# Editing a minibinder against a bacterial phosphotransferase

The starting design is a 63-residue minibinder whose two helices lie against a bacterial phosphotransferase.

Target sequence: MHDAAIHIRSATEADVEAVFHIRTSVKENHLSLEQMAAMGITPDAIREAIAAESCAWLAKADGKAVGFAMVDAEEGCVFAAFVLPEWEGRGLGRRLMAEAEASLFRRHETIWLETDGRSRASGFYAHLGWMPAATSGNGDVRFEKKRPRPGE

Starting binder: MTLEEKKQKLREHRAVMRMNERNFRRYREENGLGPDSEPSREFKATMRRYQKAYDELKAEVDQ

Predicted structure:
Amino acid sequence: MHDAAIHIRSATEADVEAVFHIRTSVKENHLSLEQMAAMGITPDAIREAIAAESCAWLAKADGKAVGFAMVDAEEGCVFAAFVLPEWEGRGLGRRLMAEAEASLFRRHETIWLETDGRSRASGFYAHLGWMPAATSGNGDVRFEKKRPRPGE
Amino acid sequence: MTLEEKKQKLREHRAVMRMNERNFRRYREENGLGPDSEPSREFKATMRRYQKAYDELKAEVDQ
């Protein structure tokens, strides 16, 4: 079987439909369009965010968008990283995170994210070198990562 | 929604709300709009609606 050609790139405003398709197609941490819209997570809001700052990346396999990551560049945080179920386990999450981290480190010495401390995602981030820094009463953990020094 | 799904929704909401506020601030500055202009009042009303939805979901998570 031939492996798919995988490419990671910055998202543009033209990619918003693909971002929402991926976000609503994952099984773990699924949200519907209605659930997102009720709290202001709409195609227009995401389009404006992408137009205003470098904040999103896509993973594409054979021309099809199969994963994405998004950051808040001013705050220095990653708030979304999702891969379609059929494409999990192929290192795409790691590659998306590498792009997001590199981008955030251009502006920040320390970057952060939050996730449930008991989730599979927390193990994934720990494996990427993210370190727990604070725990909230609901079990969410703030993970932090420091900018790598040259040669690390 | 599972507890993890609710928590992720809250995280995504917080980030997108911060981005919306920054984008609206830029829009105001570029167009010379004051805090009492109609677009500014409409934006504040919209953000209060989203904050209310956030607070309700957070209360569910914190139980």

Helix 1 supplies most of the interface. Its Lys7, Arg11, Arg18 and Arg22 pair with acidic target residues, its Glu12 pairs with target Arg23, and its Ala15, Val16 and Met19 gather around target Phe79. Helix 2 covers target Met39 with Tyr50, Tyr54 and Leu57.

Each step edits the parent sequence, meaning the best binder so far. All structures and binding effects here are computed predictions, not experimental findings.

## Step 1

Q: Arg11 forms a salt bridge with target Asp140, His13 and Leu57 rest on target Met39, and Ala53 grazes it. How should Arg11→Ser, His13→Phe, Ala53→Tyr and Leu57→Tyr affect complex formation?

A: It is predicted to be strongly disfavoured, so the parent sequence stays. No reliable pose emerges, but losing a charge pair while crowding target Met39 with three more rings is a plausible cause.

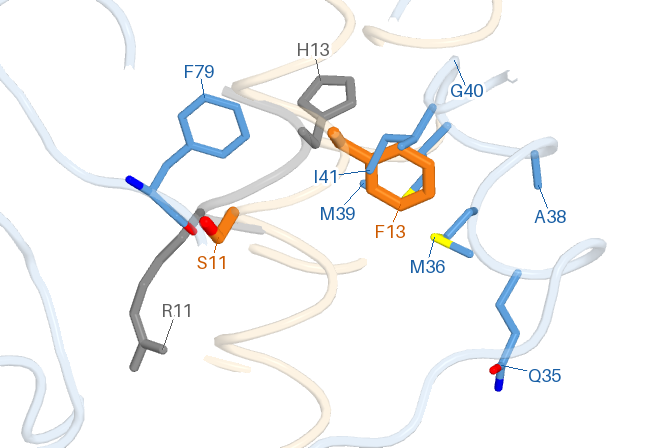
Arg11→Ser and His13→Phe are overlaid on the parent's pose, with old side chains gray, new ones orange and target residues, including Met39 and Phe79, blue. Only one of the repeated predictions is pictured each time, with dashes for its possible hydrogen bonds; some don't hold up in repeat predictions, and the text doesn't count them.

## Step 2

Q: Met1 touches target Gln35, Lys7 pairs with target Asp116, and Gln8 hydrogen-bonds to the backbone of target Phe79. Might Met1→Gln, Lys7→Asn and Gln8→Leu weaken binding?

A: Yes, poorer binding is expected, and the edits are dropped. Asn7 touches target Asp140 and Leu8 touches target Asn29, but the salt bridge and hydrogen bond are gone, which probably accounts for the loss.

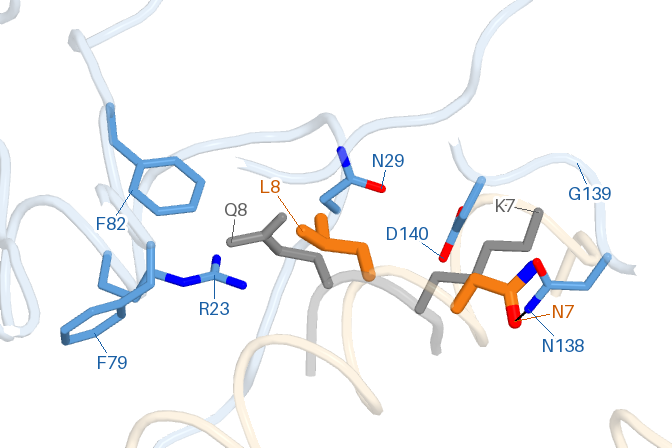
Lys7→Asn and Gln8→Leu appear with target Asn29, Phe79 and Asp140.

## Step 3

Q: His13 hydrogen-bonds to the backbone of target Met39, and Tyr50 covers target Ala38 through Gly40. Could you say whether His13→Arg with Tyr50→Gln is favourable?

A: It is predicted to be very unfavourable and is not kept. Arg13 touches target Met39 without the hydrogen bond, and Gln50 hardly reaches it. Either edit could loosen this patch.

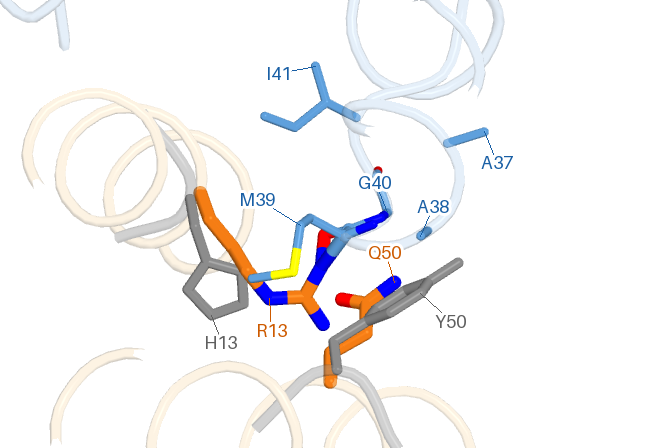
Tyr50→Gln and His13→Arg are shown with target Ala38, Met39 and Gly40.

## Step 4

Q: Lys9 lies along target Leu31 and Met39 and bonds to the backbone of target Gln35, while Tyr50 also covers Met39. Is Lys9→Arg with Tyr50→Gln bad news for binding?

A: Yes, predicted binding falls, and the parent sequence stands. Arg9 loses target Gln35, and although Gln50 touches target Met39, binder Tyr54 no longer does. Two losses sharing Tyr50→Gln suggest that the aromatic ring matters.

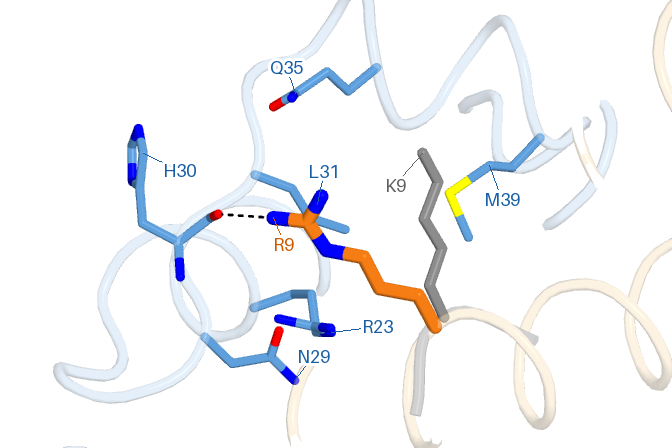
Lys9→Arg is drawn with target Leu31, Gln35 and Met39.

## Step 5

Q: Glu5 touches target Asn29, Lys9 bonds to target Gln35, and Glu12 pairs with target Arg23. Do Glu5→Thr, Lys9→Asn and Glu12→Val make a gain-of-binding variant?

A: No, predicted binding is about the same, so the parent sequence stays. Thr5 and Asn9 only skim the surface, while Val12 settles against target Ile41 and Phe79. That hydrophobic contact, plus a new salt bridge from binder Arg18 to target Glu75, may offset the lost bonds.

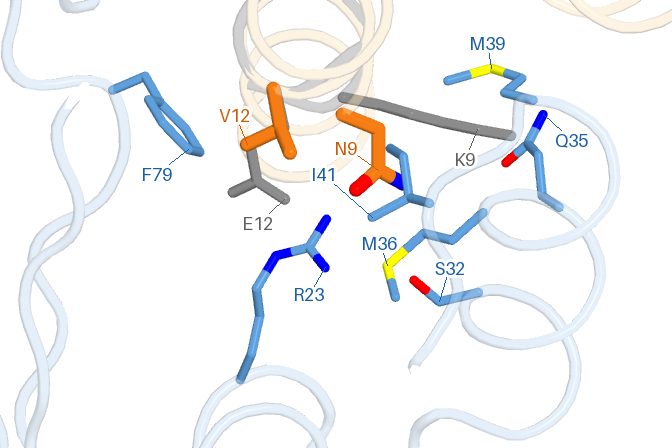
Lys9→Asn and Glu12→Val appear with target Arg23, Gln35, Ile41 and Phe79.

## Step 6

Q: Glu4 sits by target Asp116, Val16 meets target Ile41 and Phe79, Arg22 bridges target Glu53, Asp72 and Glu74, and Arg26 grazes target Ala52. What should Glu4→Lys, Val16→Leu, Arg22→Trp and Arg26→Lys do to complex formation?

A: It is predicted to be heavily disfavoured, and the edits are discarded. Without a dependable pose the cause is uncertain, but neutral tryptophan cannot replace arginine's salt bridges, and leucine may be too large.

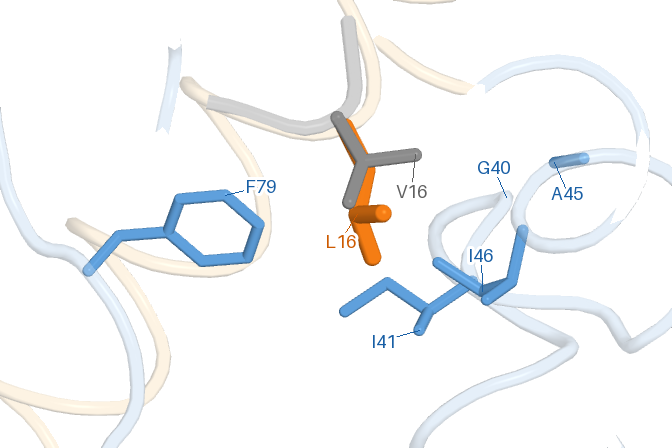
Val16→Leu is overlaid on the parent's pose near target Ile41, Ile46 and Phe79.

## Step 7

Q: Glu12 contacts target Arg23 and Phe79, while Arg26 just brushes target Ala52. Might Glu12→Asp with Arg26→Val bind more poorly?

A: Yes, much poorer binding is expected, and neither edit is kept. The variant cannot be placed with confidence. Aspartate may be too short to pair with target Arg23, yet too polar to suit the hydrophobic surface that valine reaches.

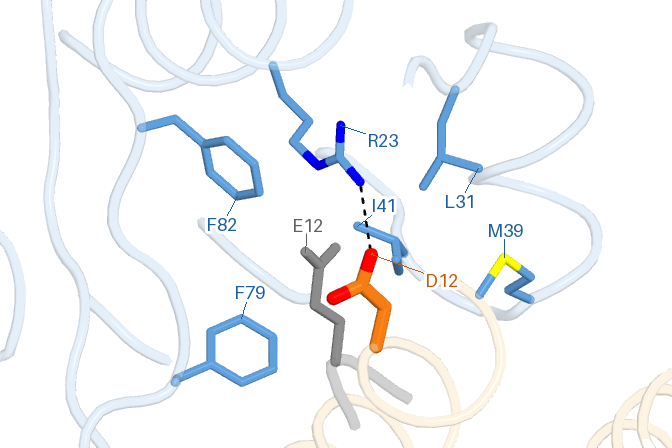
Glu12→Asp is shown with target Arg23, Ile41 and Phe79.

## Step 8

Q: Glu4 lies close to target Asp116, Lys9 contacts target Leu31, Gln35 and Met39, and Asn20 skims target Gly40 and Ala45. Would you call Glu4→Ala, Lys9→Tyr and Asn20→Gln favourable?

A: Yes, the prediction is favourable, and this becomes the parent sequence. Tyr9 rests on target Leu31 and Met36, Gln20 reaches target Ala45, and binder Lys7 gains a salt bridge to target Asp140. Ala4 touches target Asp116 without a like charge, so reduced repulsion and new packing may both contribute.

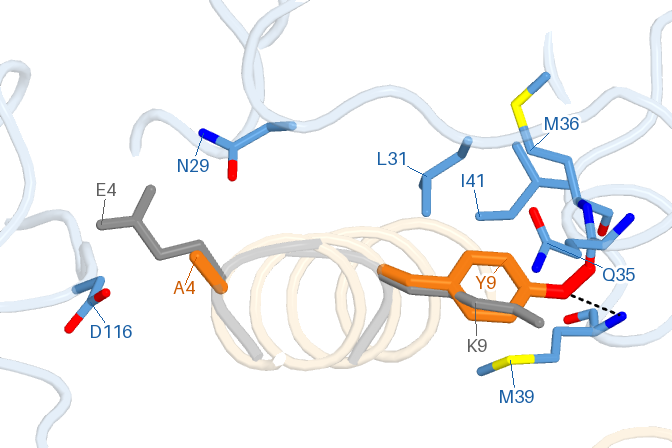
Lys9→Tyr and Glu4→Ala appear with target Leu31, Met36 and Asp116.

## Step 9

Q: Met1 touches target Leu31, Ala4 touches target Asp116, and Glu12 and Arg18 pair with target Arg23 and Asp72, respectively. Are Met1→Leu, Ala4→Arg, Glu12→Ala and Arg18→Lys bad news?

A: Yes, predicted binding drops sharply, so the edits go. Arg4 touches target Asp116 without a salt bridge, and Lys18 pairs with target Glu75 instead of Asp72. Ala12 is a likely contributor, losing its charge pair and offering little packing in return.

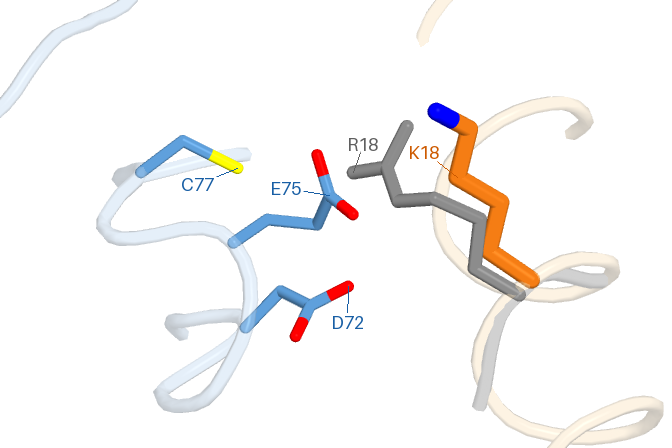
Arg18→Lys is drawn with target Asp72, Glu75 and Cys77.

## Step 10

Q: Ala4 rests against target Asp116, and Leu57 against target Met39. Should Ala4→Ser with Leu57→Glu count as a gain of binding?

A: No, it is predicted to lose binding and is set aside. Ser4 hydrogen-bonds to target Asn29, but Glu57 scarcely meets target Met39. A carboxylate probably makes a poor cover for that greasy side chain.

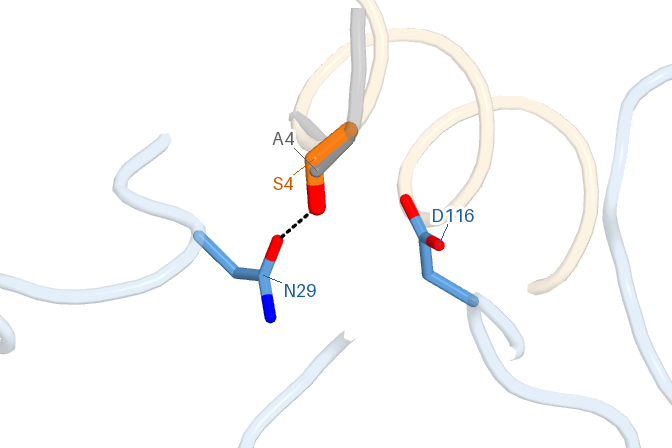
Ala4→Ser appears with target Asn29 and Asp116.

## Step 11

Q: Lys7 pairs with target Asp116 and Asp140, Arg22 with target Glu53, Asp72 and Glu74, and Asp62 grazes target Asn138. How should complex formation respond to Lys7→Tyr, Arg22→Ser and Asp62→Leu?

A: It is predicted to be strongly disfavoured, leaving the parent sequence in place. There is no trustworthy pose to inspect, but removing positive charges from two acidic patches probably releases both ends of the interface.

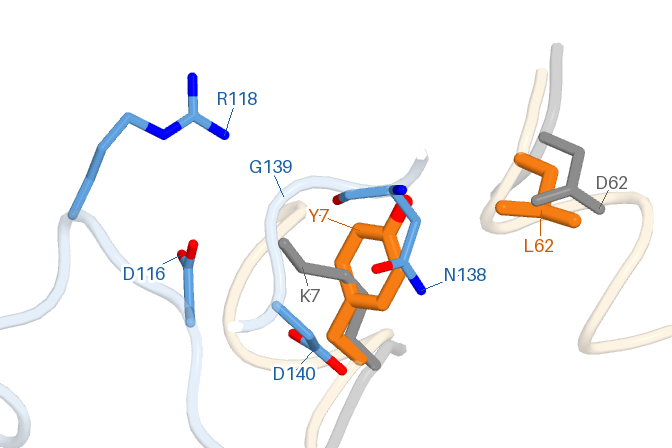
Lys7→Tyr and Asp62→Leu are overlaid on the parent's pose near target Asp116, Asn138 and Asp140.

## Step 12

Q: Met1 leans on target Leu31, and Leu3 brushes target Arg118. Might Met1→Ser with Leu3→Asn bind more poorly?

A: No, it is expected to bind better and becomes the parent sequence. Neither new residue holds a lasting contact, so any benefit seems indirect. Elsewhere, binder Tyr9 gains a hydrogen bond to target Arg23, and binder Arg14 pairs with target Glu114.

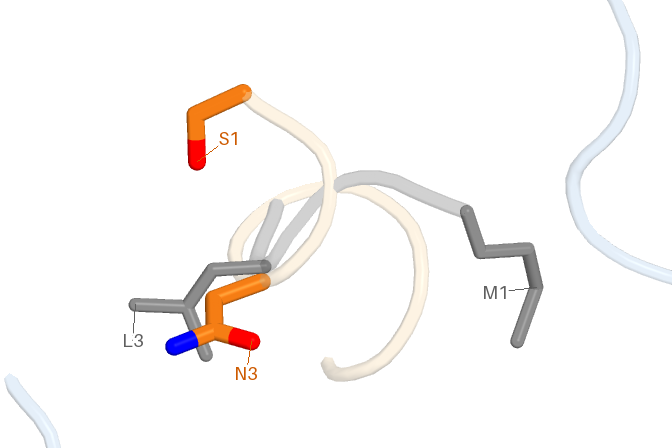
Met1→Ser and Leu3→Asn are shown with the old binder overlaid on the new pose and no target residue near enough to draw.

## Step 13

Q: Gln8 and His13 bond to the target backbone at Phe79 and Met39, respectively, Glu12 pairs with target Arg23, and Arg22 holds the acidic cluster around target Asp72. Are Gln8→Tyr, Glu12→Gly, His13→Lys and Arg22→Tyr favourable?

A: No, they are predicted to be very unfavourable and are dropped. No convincing pose forms, plausibly because several polar anchors change at once.

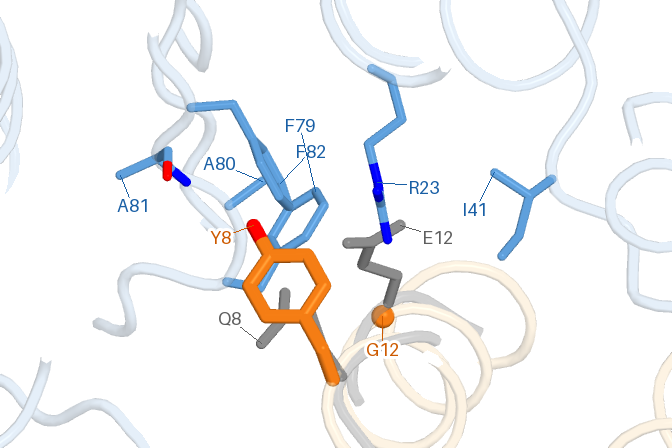
Gln8→Tyr and Glu12→Gly are overlaid on the parent's pose near target Arg23, Phe79 and Phe82.

## Step 14

Q: His13 bonds to target Met39 and Gln20 touches target Ala45, while Ser1 and Arg25 have no steady partner on the target. Are Ser1→Met, His13→Gly, Gln20→Ser and Arg25→Glu bad news for binding?

A: No, the prediction is good news, and this becomes the parent sequence. The new residues make faint contact at most, while binder Tyr9 shifts from target Arg23 and Met36 to Gln35, bonding to its backbone. Glycine might relieve crowding near target Met39, but the contacts do not clearly explain the gain.

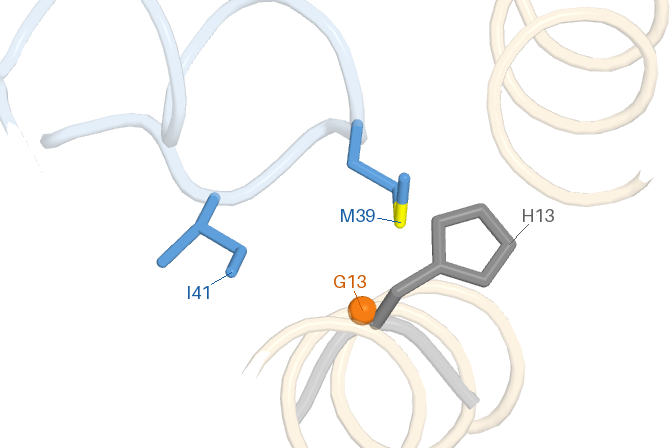
His13→Gly is drawn with target Met39 and Ile41.

## Step 15

Q: Lys7 pairs with target Asp116 and Asp140, and Val16 nestles among target Ile41, Ile46 and Phe79. Is Lys7→Arg with Val16→Ala a gain-of-binding variant?

A: No, the predicted effect is neutral, and the parent sequence stays. Arg7 keeps the salt bridge to target Asp116, and Ala16 still meets target Ile41, which apparently preserves enough of both sites.

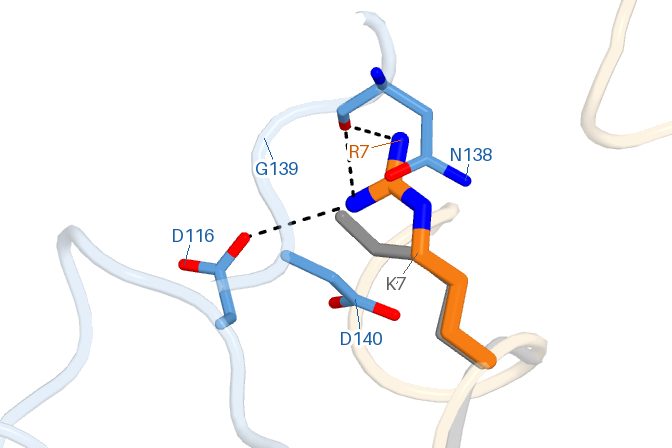
Lys7→Arg appears with target Asp116, Asn138 and Asp140.

## Step 16

Q: Gln8 bonds to the backbone of target Phe79, Glu12 pairs with target Arg23, and Val16 touches target Ile41, Ile46 and Phe79. What do you predict for complex formation with Gln8→Tyr, Glu12→Gln and Val16→Phe?

A: It is predicted to be greatly disfavoured, and the edits are not kept. Phe16 reaches further, to target Ala45 and Met70, but Tyr8 loses the hydrogen bond and Gln12 the salt bridge. The extra bulk seemingly cannot compensate and may itself disturb the fit.

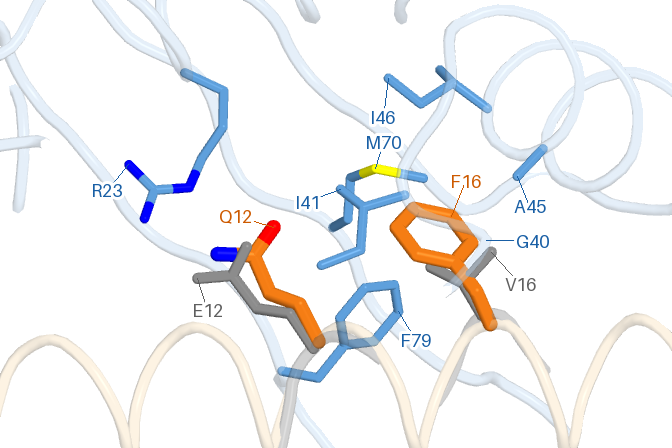
Val16→Phe and Glu12→Gln are shown with target Arg23, Ile46, Met70 and Phe79.

## What this target wants

The best design comes from step 14 and is predicted to bind far better than the start, with a confidently modelled interface. It carries Leu3→Asn, Glu4→Ala, Lys9→Tyr, His13→Gly, Asn20→Ser and Arg25→Glu.

Final binder: MTNAEKKQYLREGRAVMRMSERNFERYREENGLGPDSEPSREFKATMRRYQKAYDELKAEVDQ

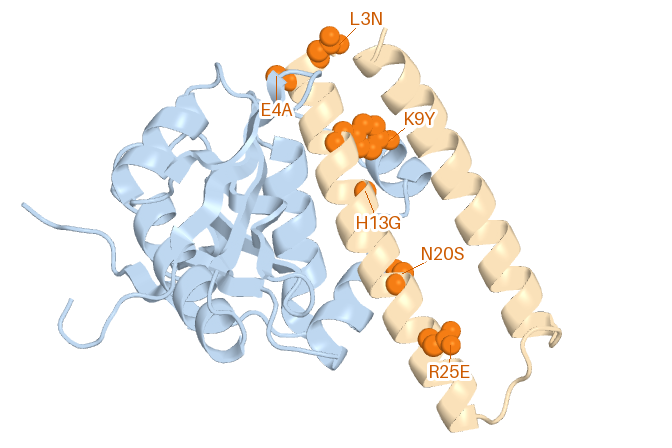
The final complex shows the target in pale blue and the binder in pale orange, with side chains that differ from the start as orange spheres.

Because the edits always come in groups, preferences at single positions are inferences. The predictions favour positive charges along helix 1: lysine or arginine at position 7 for target Asp116, Arg11 for target Asp140, and Arg18 and Arg22 for the cluster around target Asp72. Among these, they favour Gln8 for its backbone hydrogen bond and Glu12 for target Arg23. Valine is the only replacement tried at position 12 that appears without a large predicted loss.

Hydrophobic contacts complete the interface. Binder Ala15, Val16 and Met19 surround target Phe79, while binder Tyr9, Leu10, Tyr50, Tyr54 and Leu57 cover target Met39. Small residues fare best at three positions: alanine at 4, glycine at 13, and valine or alanine at 16.

The predictions argue against stripping the positive anchors, adding bulk at positions 13 or 16, and trading Tyr50 or Leu57 for polar side chains such as glutamine or glutamate.